Biochemist: The target is a 2'-5' RNA ligase, possibly just one domain, from an uncultured Gammaproteobacteria bacterium. The binder is a nanobody, numbered sequentially along its chain.

Target: MNNTPKSFYVLYPKDKKIKDTLNAIKILSDNSQRTAAHITVRGPYSKKLTKSIVDAYSKDIANTSLHFSEVANFFDCGQNTVFFKCDDNEKLRKIWKKKGYKDFKPHITLYNGTDEVFAKKLFERLQQNFKSFDFKVDRLSFLESKSSDDMDFYRPKIETRLG

Starting nanobody: QVQLVETGGGLVQAGGSLRLSCATSGFTFSRSVMGWYRQAPGKERELVASIISEEYNIYADSVKGRFTISRDNAKNTISLEMNSLKPDDTAVYYCNIVPISNPRYRNWGQGTQVTVSS

Folding the sequences together gives this model.
């Protein structure tokens, strides 16, 4: 039962108001508040990117403004998942490779859990009140998890801040 | 250090009203998400209402149109106005507050009993 460490590369927003709003939405329920709000750009994979690749990606993405114009869900796939869908962005396309996705689909997950009723109400409320917003990239961060107990990302063991 | 004190529970006849209040201290109130949960005998605890702001709130379907959650940042209180009460609303009601910066420190009150007689 050996757990191979999993590596994630994520983006966080620079604007404190955006950060606080996204994180507040994620904790409206007590059922799935395992991570701070983020955009996963690569992973989870067992192999790390080289420092030169990380530095190049970090330089390319730093201070990029990402636009969000849609609330979406995966209810038709039988998942209780609600997310903000990121609009197309050329700089993000260069670095984005989330495991399990064939197509470019960057997003911010707001809820993914077992409470179907809550997920549907959250989606309805967010859609009713939705205003498009810009997510100015603060930094590319590296996160690592070694076990299921390490899946609490609010205090990642390793984080690299760039620019 | 965080303290939550619920008040306003009690016995009420069906169709009646109650107002629950939760006084809070020990952290930054305005940077928190707040909610009311309830647990009836033999049932799992369930979300009743949760609030970030007047524009961002969620209600359980079972309380739709009857309950109103509100927050008062100046008084560090959250409230649940409960109208048209039904026997099925009988439960212990818990106030819950979660700091945005560290949500694993979810804070629960001791609970207040609401009993709705038919």
């Amino acid at each position: 039962m050996n757990n191979t460490p999993k590596s994630f590369y994520v983006l966080y927003p620079k604007d404190k108001k955006i950060k606080d709003t996204l994180n507040a939405i994620k904790i409206l329920s007590d059922n799935s508040q395992r991570t701070a709000a983020h955009i996963t750009v690569r992973g989870p994979y067992s192999k790390k990117l080289t420092k030169s690749i990380v530095d190049a990606y970090s330089k390319d993405i730093a201070n990029t403004s990402l636009h969000f114009s849609e609330v979406a869900n995966f209810f038709d796939c039988g998942q209780n998942t609600v997310f903000f869908k990121c609009d197309d962005n050329e700089k993000l396309r260069k670095i984005w490779k989330k495991k399990g996705y064939k197509d470019f689909k960057p997003h911010i997950t707001l809820y993914n859990g077992t409470d179907e009723v809550f997920a549907k109400k959250l989606f309805e409320r967010l859609q009713q009140n939705f205003k498009s917003f810009d997510f100015k990239v603060d930094r590319l961060s590296f996160l690592e998890s070694k076990s299921s107990d390490d899946m609490d990302f609010y205090r990642p063991k390793i984080e690299t801040r760039l620019g | 250090q965080v303290q939550l004190v619920e008040t306003g529970g009690g016995l009420v006849q069906a169709g009646g009203s109650l107002r629950l209040s939760c006084a809070t201290s020990g952290f930054t109130f305005s940077r928190s998400v707040m909610g009311w949960y309830r647990q009836a005998p033999g049932k799992e605890r369930e979300l009743v209402a949760s609030i970030i702001s007047e524009e961002y709130n969620i209600y359980a379907d079972s309380v739709k149109g009857r309950f109103t959650i509100s927050r008062d940042n100046a008084k560090n209180t959250i409230s649940l106005e409960m109208n048209s009460l039904k026997p099925d609303d009988t439960a212990v009601y818990y106030c819950n507050i979660v700091p945005i910066s560290n949500p694993r420190y979810r804070n629960w009150g001791q609970g207040t009993q609401v009993t709705v007689s038919s």

Where is the site?

Structural biologist: It lies mainly on two target helical stretches, K16 to L28 and E124 to N129, with neighboring loop and strand residues. Every structure and outcome here is a model's prediction rather than a measurement.

Biochemist: The first trial mutates the binder: N to K at position 57, I to F at position 58 and V to Y at position 98. N57 hydrogen-bonds to target R125, I58 contacts target F118, K121, L122 and R125, and V98 touches target I27. Is binding predicted to drop?

Structural biologist: Yes, sharply, and no reliable pose emerges. Lysine might repel target R125, or the rings might crowd the interface. The starting design remains the parent sequence.

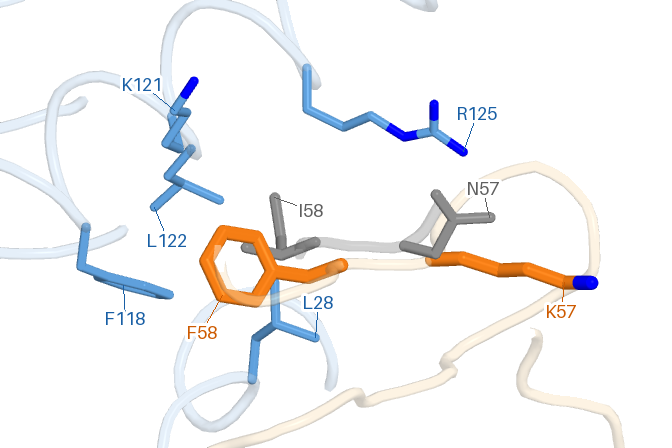
Mutations at binder positions 57 (N to K) and 58 (I to F) near target F118 and R125, with old side chains gray, new ones orange and target residues blue. These views use one predicted model apiece and draw its polar contacts as dashes; the discussion ignores those that don't recur across predictions.

Biochemist: Next come I to V at position 51, I to T at position 52 and P to T at position 99. I52 rests on target A24, I25 and L28, while I51 grazes L28 and P99 grazes I27. Which is predicted to bind more tightly, variant or parent?

Structural biologist: The parent, by far. The variant finds no convincing placement. Polar threonine may suit that hydrophobic patch poorly, though losing proline could also loosen CDR3.

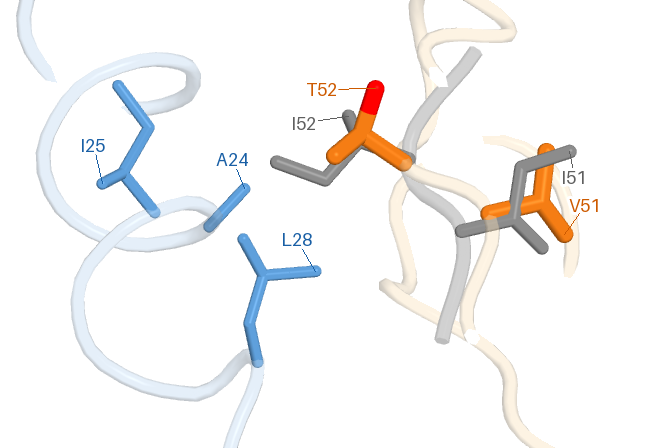
I to T at position 52 and I to V at position 51, overlaid on the earlier pose by target A24, I25 and L28.

Biochemist: After V to I at position 98, where valine touches target I27, does predicted binding go down?

Structural biologist: No, it goes up, and this becomes the parent sequence. Isoleucine keeps that contact, perhaps filling the space better. The pose also shifts: binder Y56 reaches target I25, the E55 backbone bonds to target K131, and binder Y37 leaves target D30.

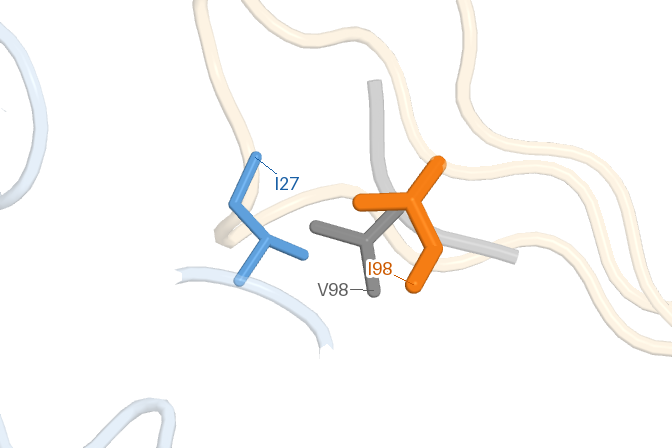
V to I at position 98, beside target I27.

Biochemist: S53 just brushes target T21. Is S to A at position 53 a predicted downgrade?

Structural biologist: Yes, so the parent stays. Alanine brushes T21 too, but binder Y56 loses its hydrogen bond to the target N129 backbone and I58 loses contact with N129. The serine may help shape CDR2.

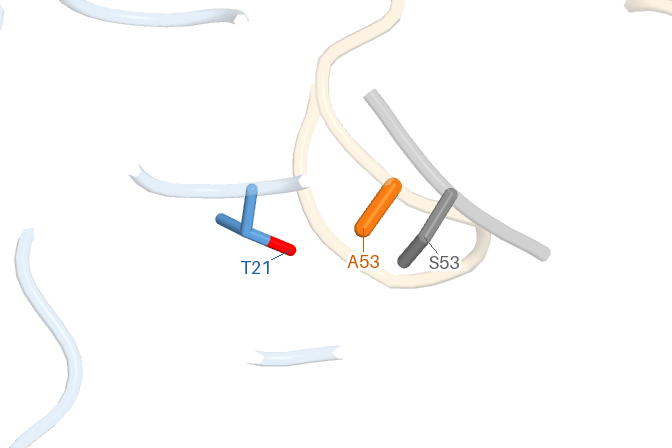
S to A at position 53, beside target T21.

Biochemist: Take M to L at position 34, I to V at position 52 and I to F at position 58. M34 has no lasting contact, I52 covers target T21, A24, I25 and L28, and I58 now meets target N129. What is the predicted impact?

Structural biologist: Binding weakens. F58 reaches target L28, F118 and K121, but V52 keeps only A24, and binder V33 and S50 lose L28. Poorer coverage of that helix may be the cost.

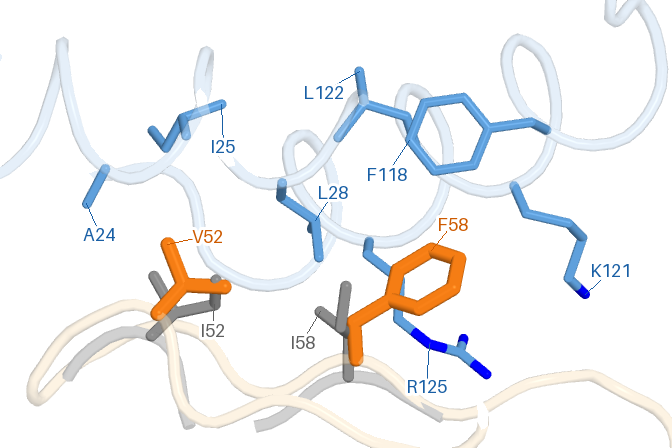
I to F at position 58 and I to V at position 52, with the old binder overlaid on the new pose near target A24, L28 and F118.

Biochemist: Suppose we introduce I to L at position 100, which touches target I27. Is binding predicted to fall?

Structural biologist: No, it stays about level, and the parent is retained. Leucine contacts target D20, N23 and A24 instead, apparently an even trade.

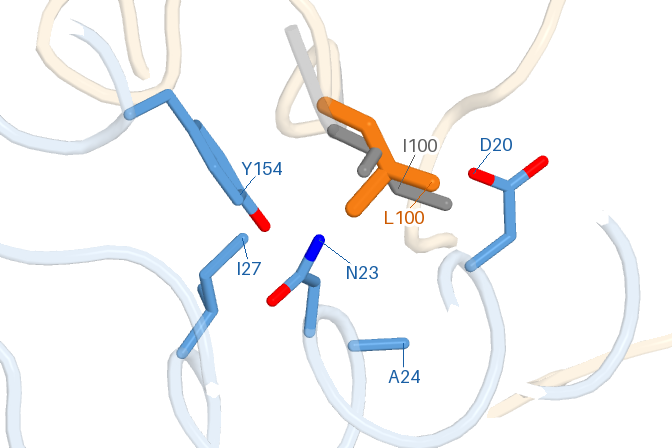
I to L at position 100, near target D20, N23, A24 and I27.

Biochemist: Binder P103 also sits against target I27. Compare P to I at position 103 with the parent: which has the tighter predicted binding?

Structural biologist: The parent, by a wide margin. The variant has no dependable pose. Isoleucine is hydrophobic too, so proline's compact ring or its backbone constraint probably matters.

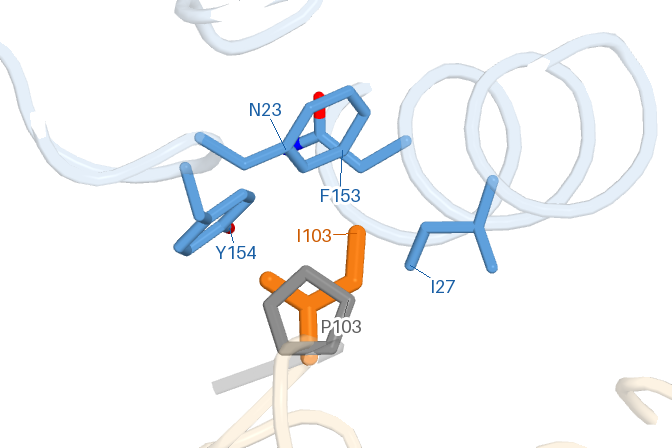
P to I at position 103, overlaid on the earlier pose near target I27 and Y154.

Biochemist: V33 contacts target A24, I27 and L28. Does V to L at position 33 lower predicted binding?

Structural biologist: Yes, and it is not kept. Leucine touches the same three residues, but binder I52 loses L28 and D61 loses a hydrogen bond to target Q128. The longer side chain may crowd I52.

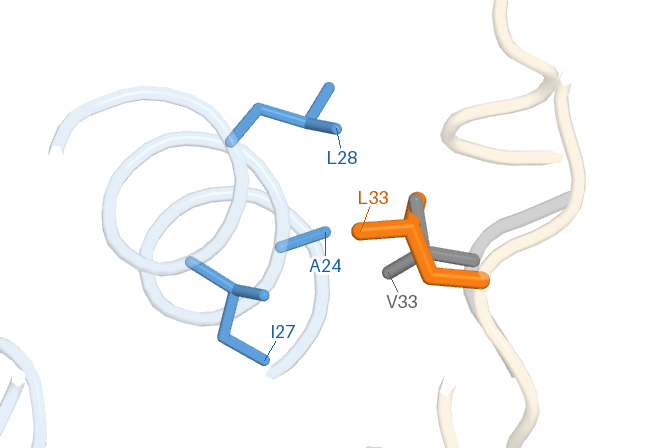
V to L at position 33, against target A24, I27 and L28.

Biochemist: Now Y to I at position 56, I to W at position 100 and S to V at position 101. Y56 contacts target I25, N129 and K131 and bonds to the N129 backbone, I100 touches target I27, and S101 has no regular partner. A predicted downgrade?

Structural biologist: Yes, a large one, without a credible pose. Losing the ring at 56 or adding bulk at 100 could each be responsible.

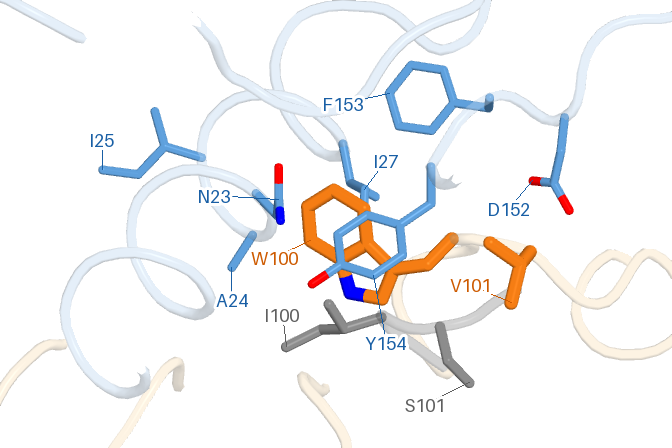
I to W at position 100 and S to V at position 101, overlaid on the earlier pose near target N23, I27 and Y154.

Biochemist: What is the predicted effect of S to I at position 53, I to F at position 58 and P to M at position 103? The old residues touch target T21 (lightly), N129 and I27, respectively.

Structural biologist: Binding decreases greatly, and the pose is uncertain. That fits a need for the proline, although the other mutations could contribute.

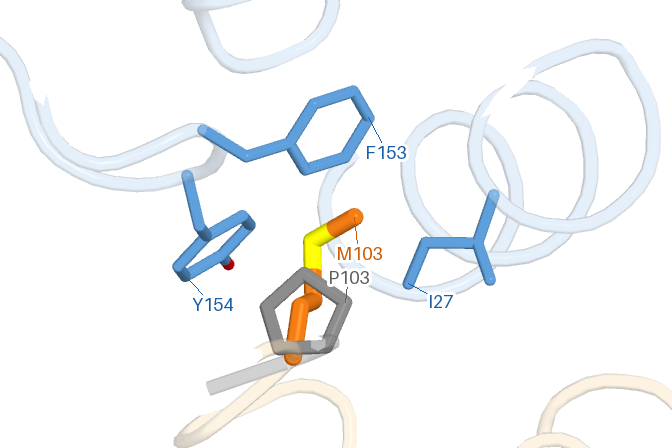
P to M at position 103, overlaid on the earlier pose near target I27, F153 and Y154.

Biochemist: Assume R to K at position 31, Y to F at position 56 and I to T at position 58. R31 forms a salt bridge with target D20 near the like-charged K16, Y56 lies on target I25, N129 and K131, and I58 meets N129. Is a drop predicted?

Structural biologist: Yes, a steep one, with no trustworthy pose. Removing the arginine's guanidinium, the tyrosine's hydroxyl and some hydrophobic surface at 58 may add up.

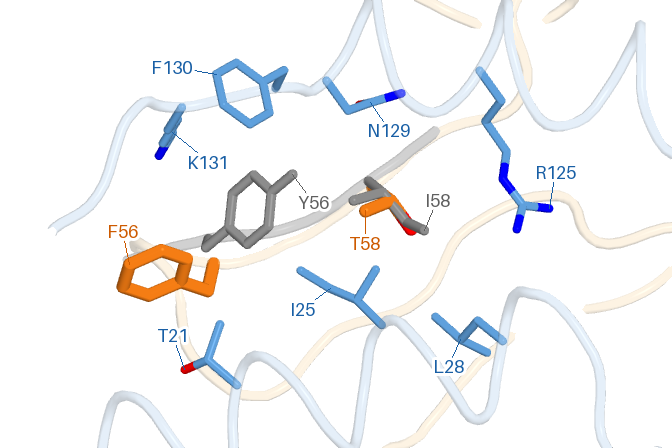
Y to F at position 56 and I to T at position 58, overlaid on the earlier pose near target I25, N129 and K131.

Biochemist: Consider Y to I at position 56, S to G at position 101 and P to K at position 103. Y56 bonds to target N129, S101 has no steady contact, and P103 rests on target I27. Do the predictions favor variant or parent?

Structural biologist: The parent, strongly. The variant cannot be placed reliably. It loses an aromatic ring, and adding glycine while removing proline may make CDR3 too flexible.

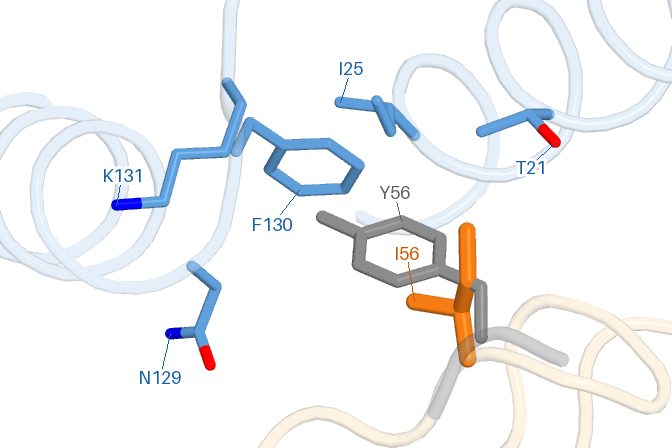
Y to I at position 56, near target I25, N129 and K131.

Biochemist: With Y to Q at position 56, S to L at position 101 and R to V at position 106, does predicted binding decline? Y56 spans target I25, N129 and K131, S101 lacks a partner, and R106 touches target N31.

Structural biologist: Yes, greatly, again without a settled pose. Glutamine can hydrogen-bond but may lack the broad face needed over target I25. Its share of the loss is unclear.

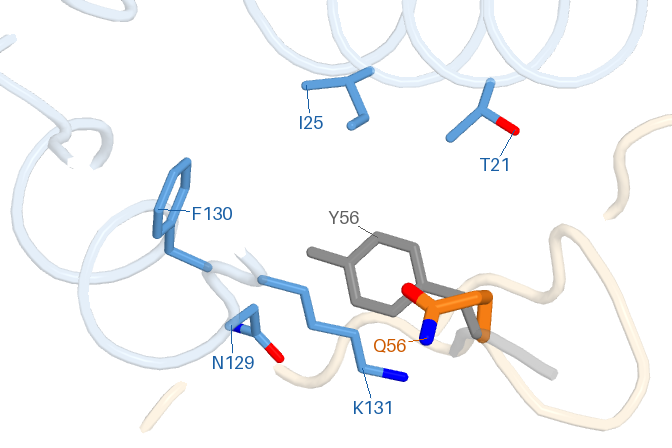
Y to Q at position 56, overlaid on the earlier pose near target I25, N129 and K131.

Biochemist: Next are V to L at position 33, I to V at position 52 and Y to W at position 56. V33 and I52 share target A24 and L28, while Y56 contacts target I25, N129 and K131. Should we expect a downgrade?

Structural biologist: No, a large predicted upgrade, and the new parent sequence. W56 covers target T21, I25, F130, K131 and F133 and still bonds to the N129 backbone, plausibly bridging both sides of the site. L33 retains A24, I27 and L28, while V52 touches A24 and I25. Leucine alone was unfavorable, so the smaller valine may make room for it, but no single mutation can take the credit.

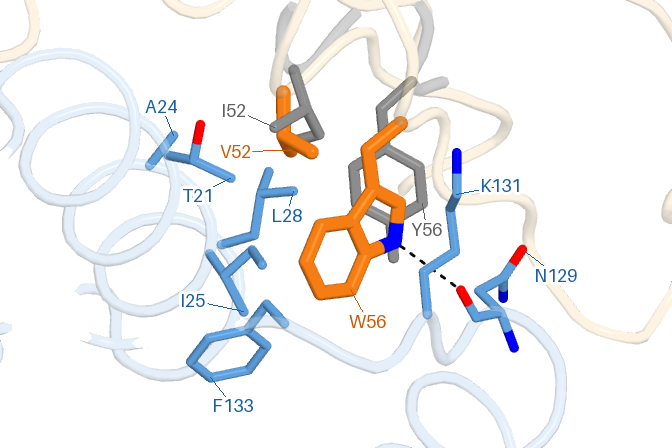
Y to W at position 56 and I to V at position 52, near target T21, I25, K131 and F133.

Biochemist: How is binding predicted to respond to S to A at position 53, E to D at position 55 and Y to R at position 105? S53 now rests on target T21, the E55 backbone bonds to target K131, and Y105 has no stable contact.

Structural biologist: It strengthens, and all three enter the parent sequence. D55 keeps the backbone bond and adds a salt bridge to K131, a possible explanation. A53 stays on T21, and R105 finds no partner. Alanine alone hurt earlier, so it is either offset or better suited to its new neighbors.

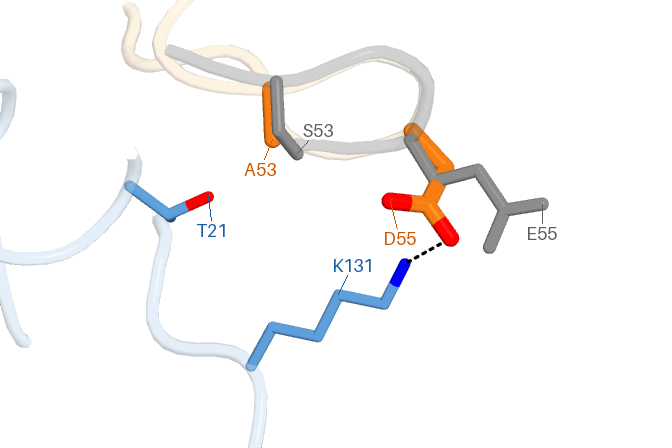
E to D at position 55 and S to A at position 53, beside target K131 and T21.

Biochemist: R106 only skims target I27 and N31. Would R to N at position 106 reduce predicted binding?

Structural biologist: No, it holds about level, so the parent stands. Asparagine makes no persistent contact. Binder D55 loses its salt bridge while K64 gains a hydrogen bond to the target Q128 backbone, perhaps compensating.

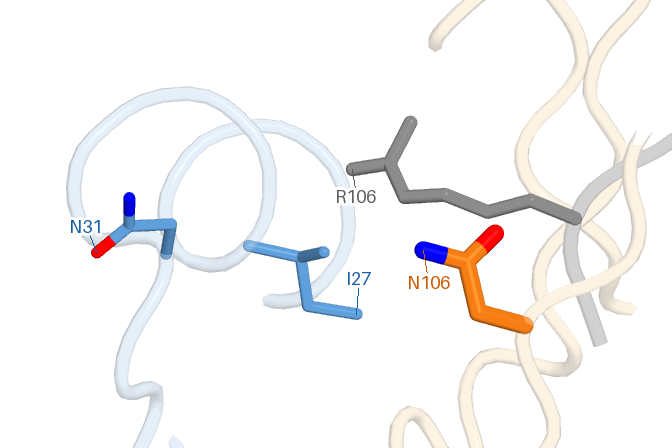
R to N at position 106, near target I27 and N31.

Biochemist: Compare the parent with L to G at position 33, N to D at position 57 and I to L at position 100. L33 covers target A24, I27 and L28, N57 grazes target N129, and I100 touches target D20 and I27. Which is predicted to bind better?

Structural biologist: The parent, by a long way. The variant yields no reliable pose. Leucine at 100 was tolerated before, so suspicion falls on a cavity at 33 or the new charge at 57.

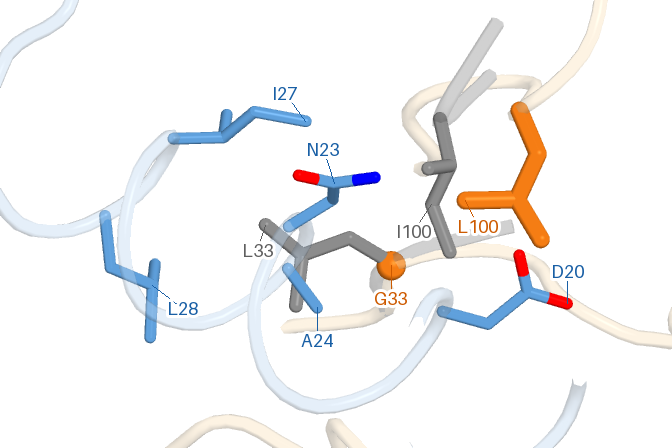
I to L at position 100 and L to G at position 33, overlaid on the earlier pose near target A24, I27 and L28.

Biochemist: Which design is best overall?

Structural biologist: The one carrying L33, V52, A53, D55, W56, I98 and R105. Its modelled interface is confident, and it is predicted to bind far better than the start.

Final nanobody: QVQLVETGGGLVQAGGSLRLSCATSGFTFSRSLMGWYRQAPGKERELVASIVAEDWNIYADSVKGRFTISRDNAKNTISLEMNSLKPDDTAVYYCNIIPISNPRRRNWGQGTQVTVSS

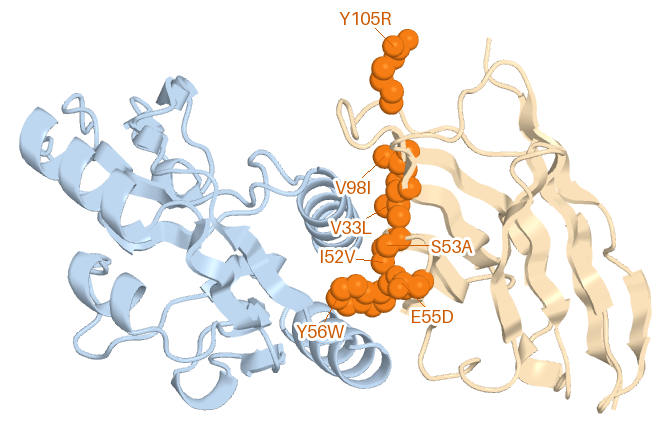
The final complex, with the target pale blue, the binder pale orange and side chains that differ from the start as orange spheres.

Biochemist: So what does this target want from a binder?

Structural biologist: The predictions favor aliphatic side chains over target A24, I25, I27 and L28: binder L33 paired with V52, isoleucine at 58 and 98, and isoleucine or leucine at 100. They favor proline at 103 and, in combination, tryptophan at 56 reaching from target T21 to F133. At the edges, binder R31 pairs with target D20 and binder D55 with target K131, though neither salt bridge is tested alone.

They argue against replacing P103, the clearest warning because one substitution there fails by itself. Emptying position 33, putting phenylalanine at 58 and using anything smaller than tyrosine at 56 also look unfavorable, though only within combinations. Neighboring positions are best judged together, since a mutation that hurts alone can belong to the best predicted design.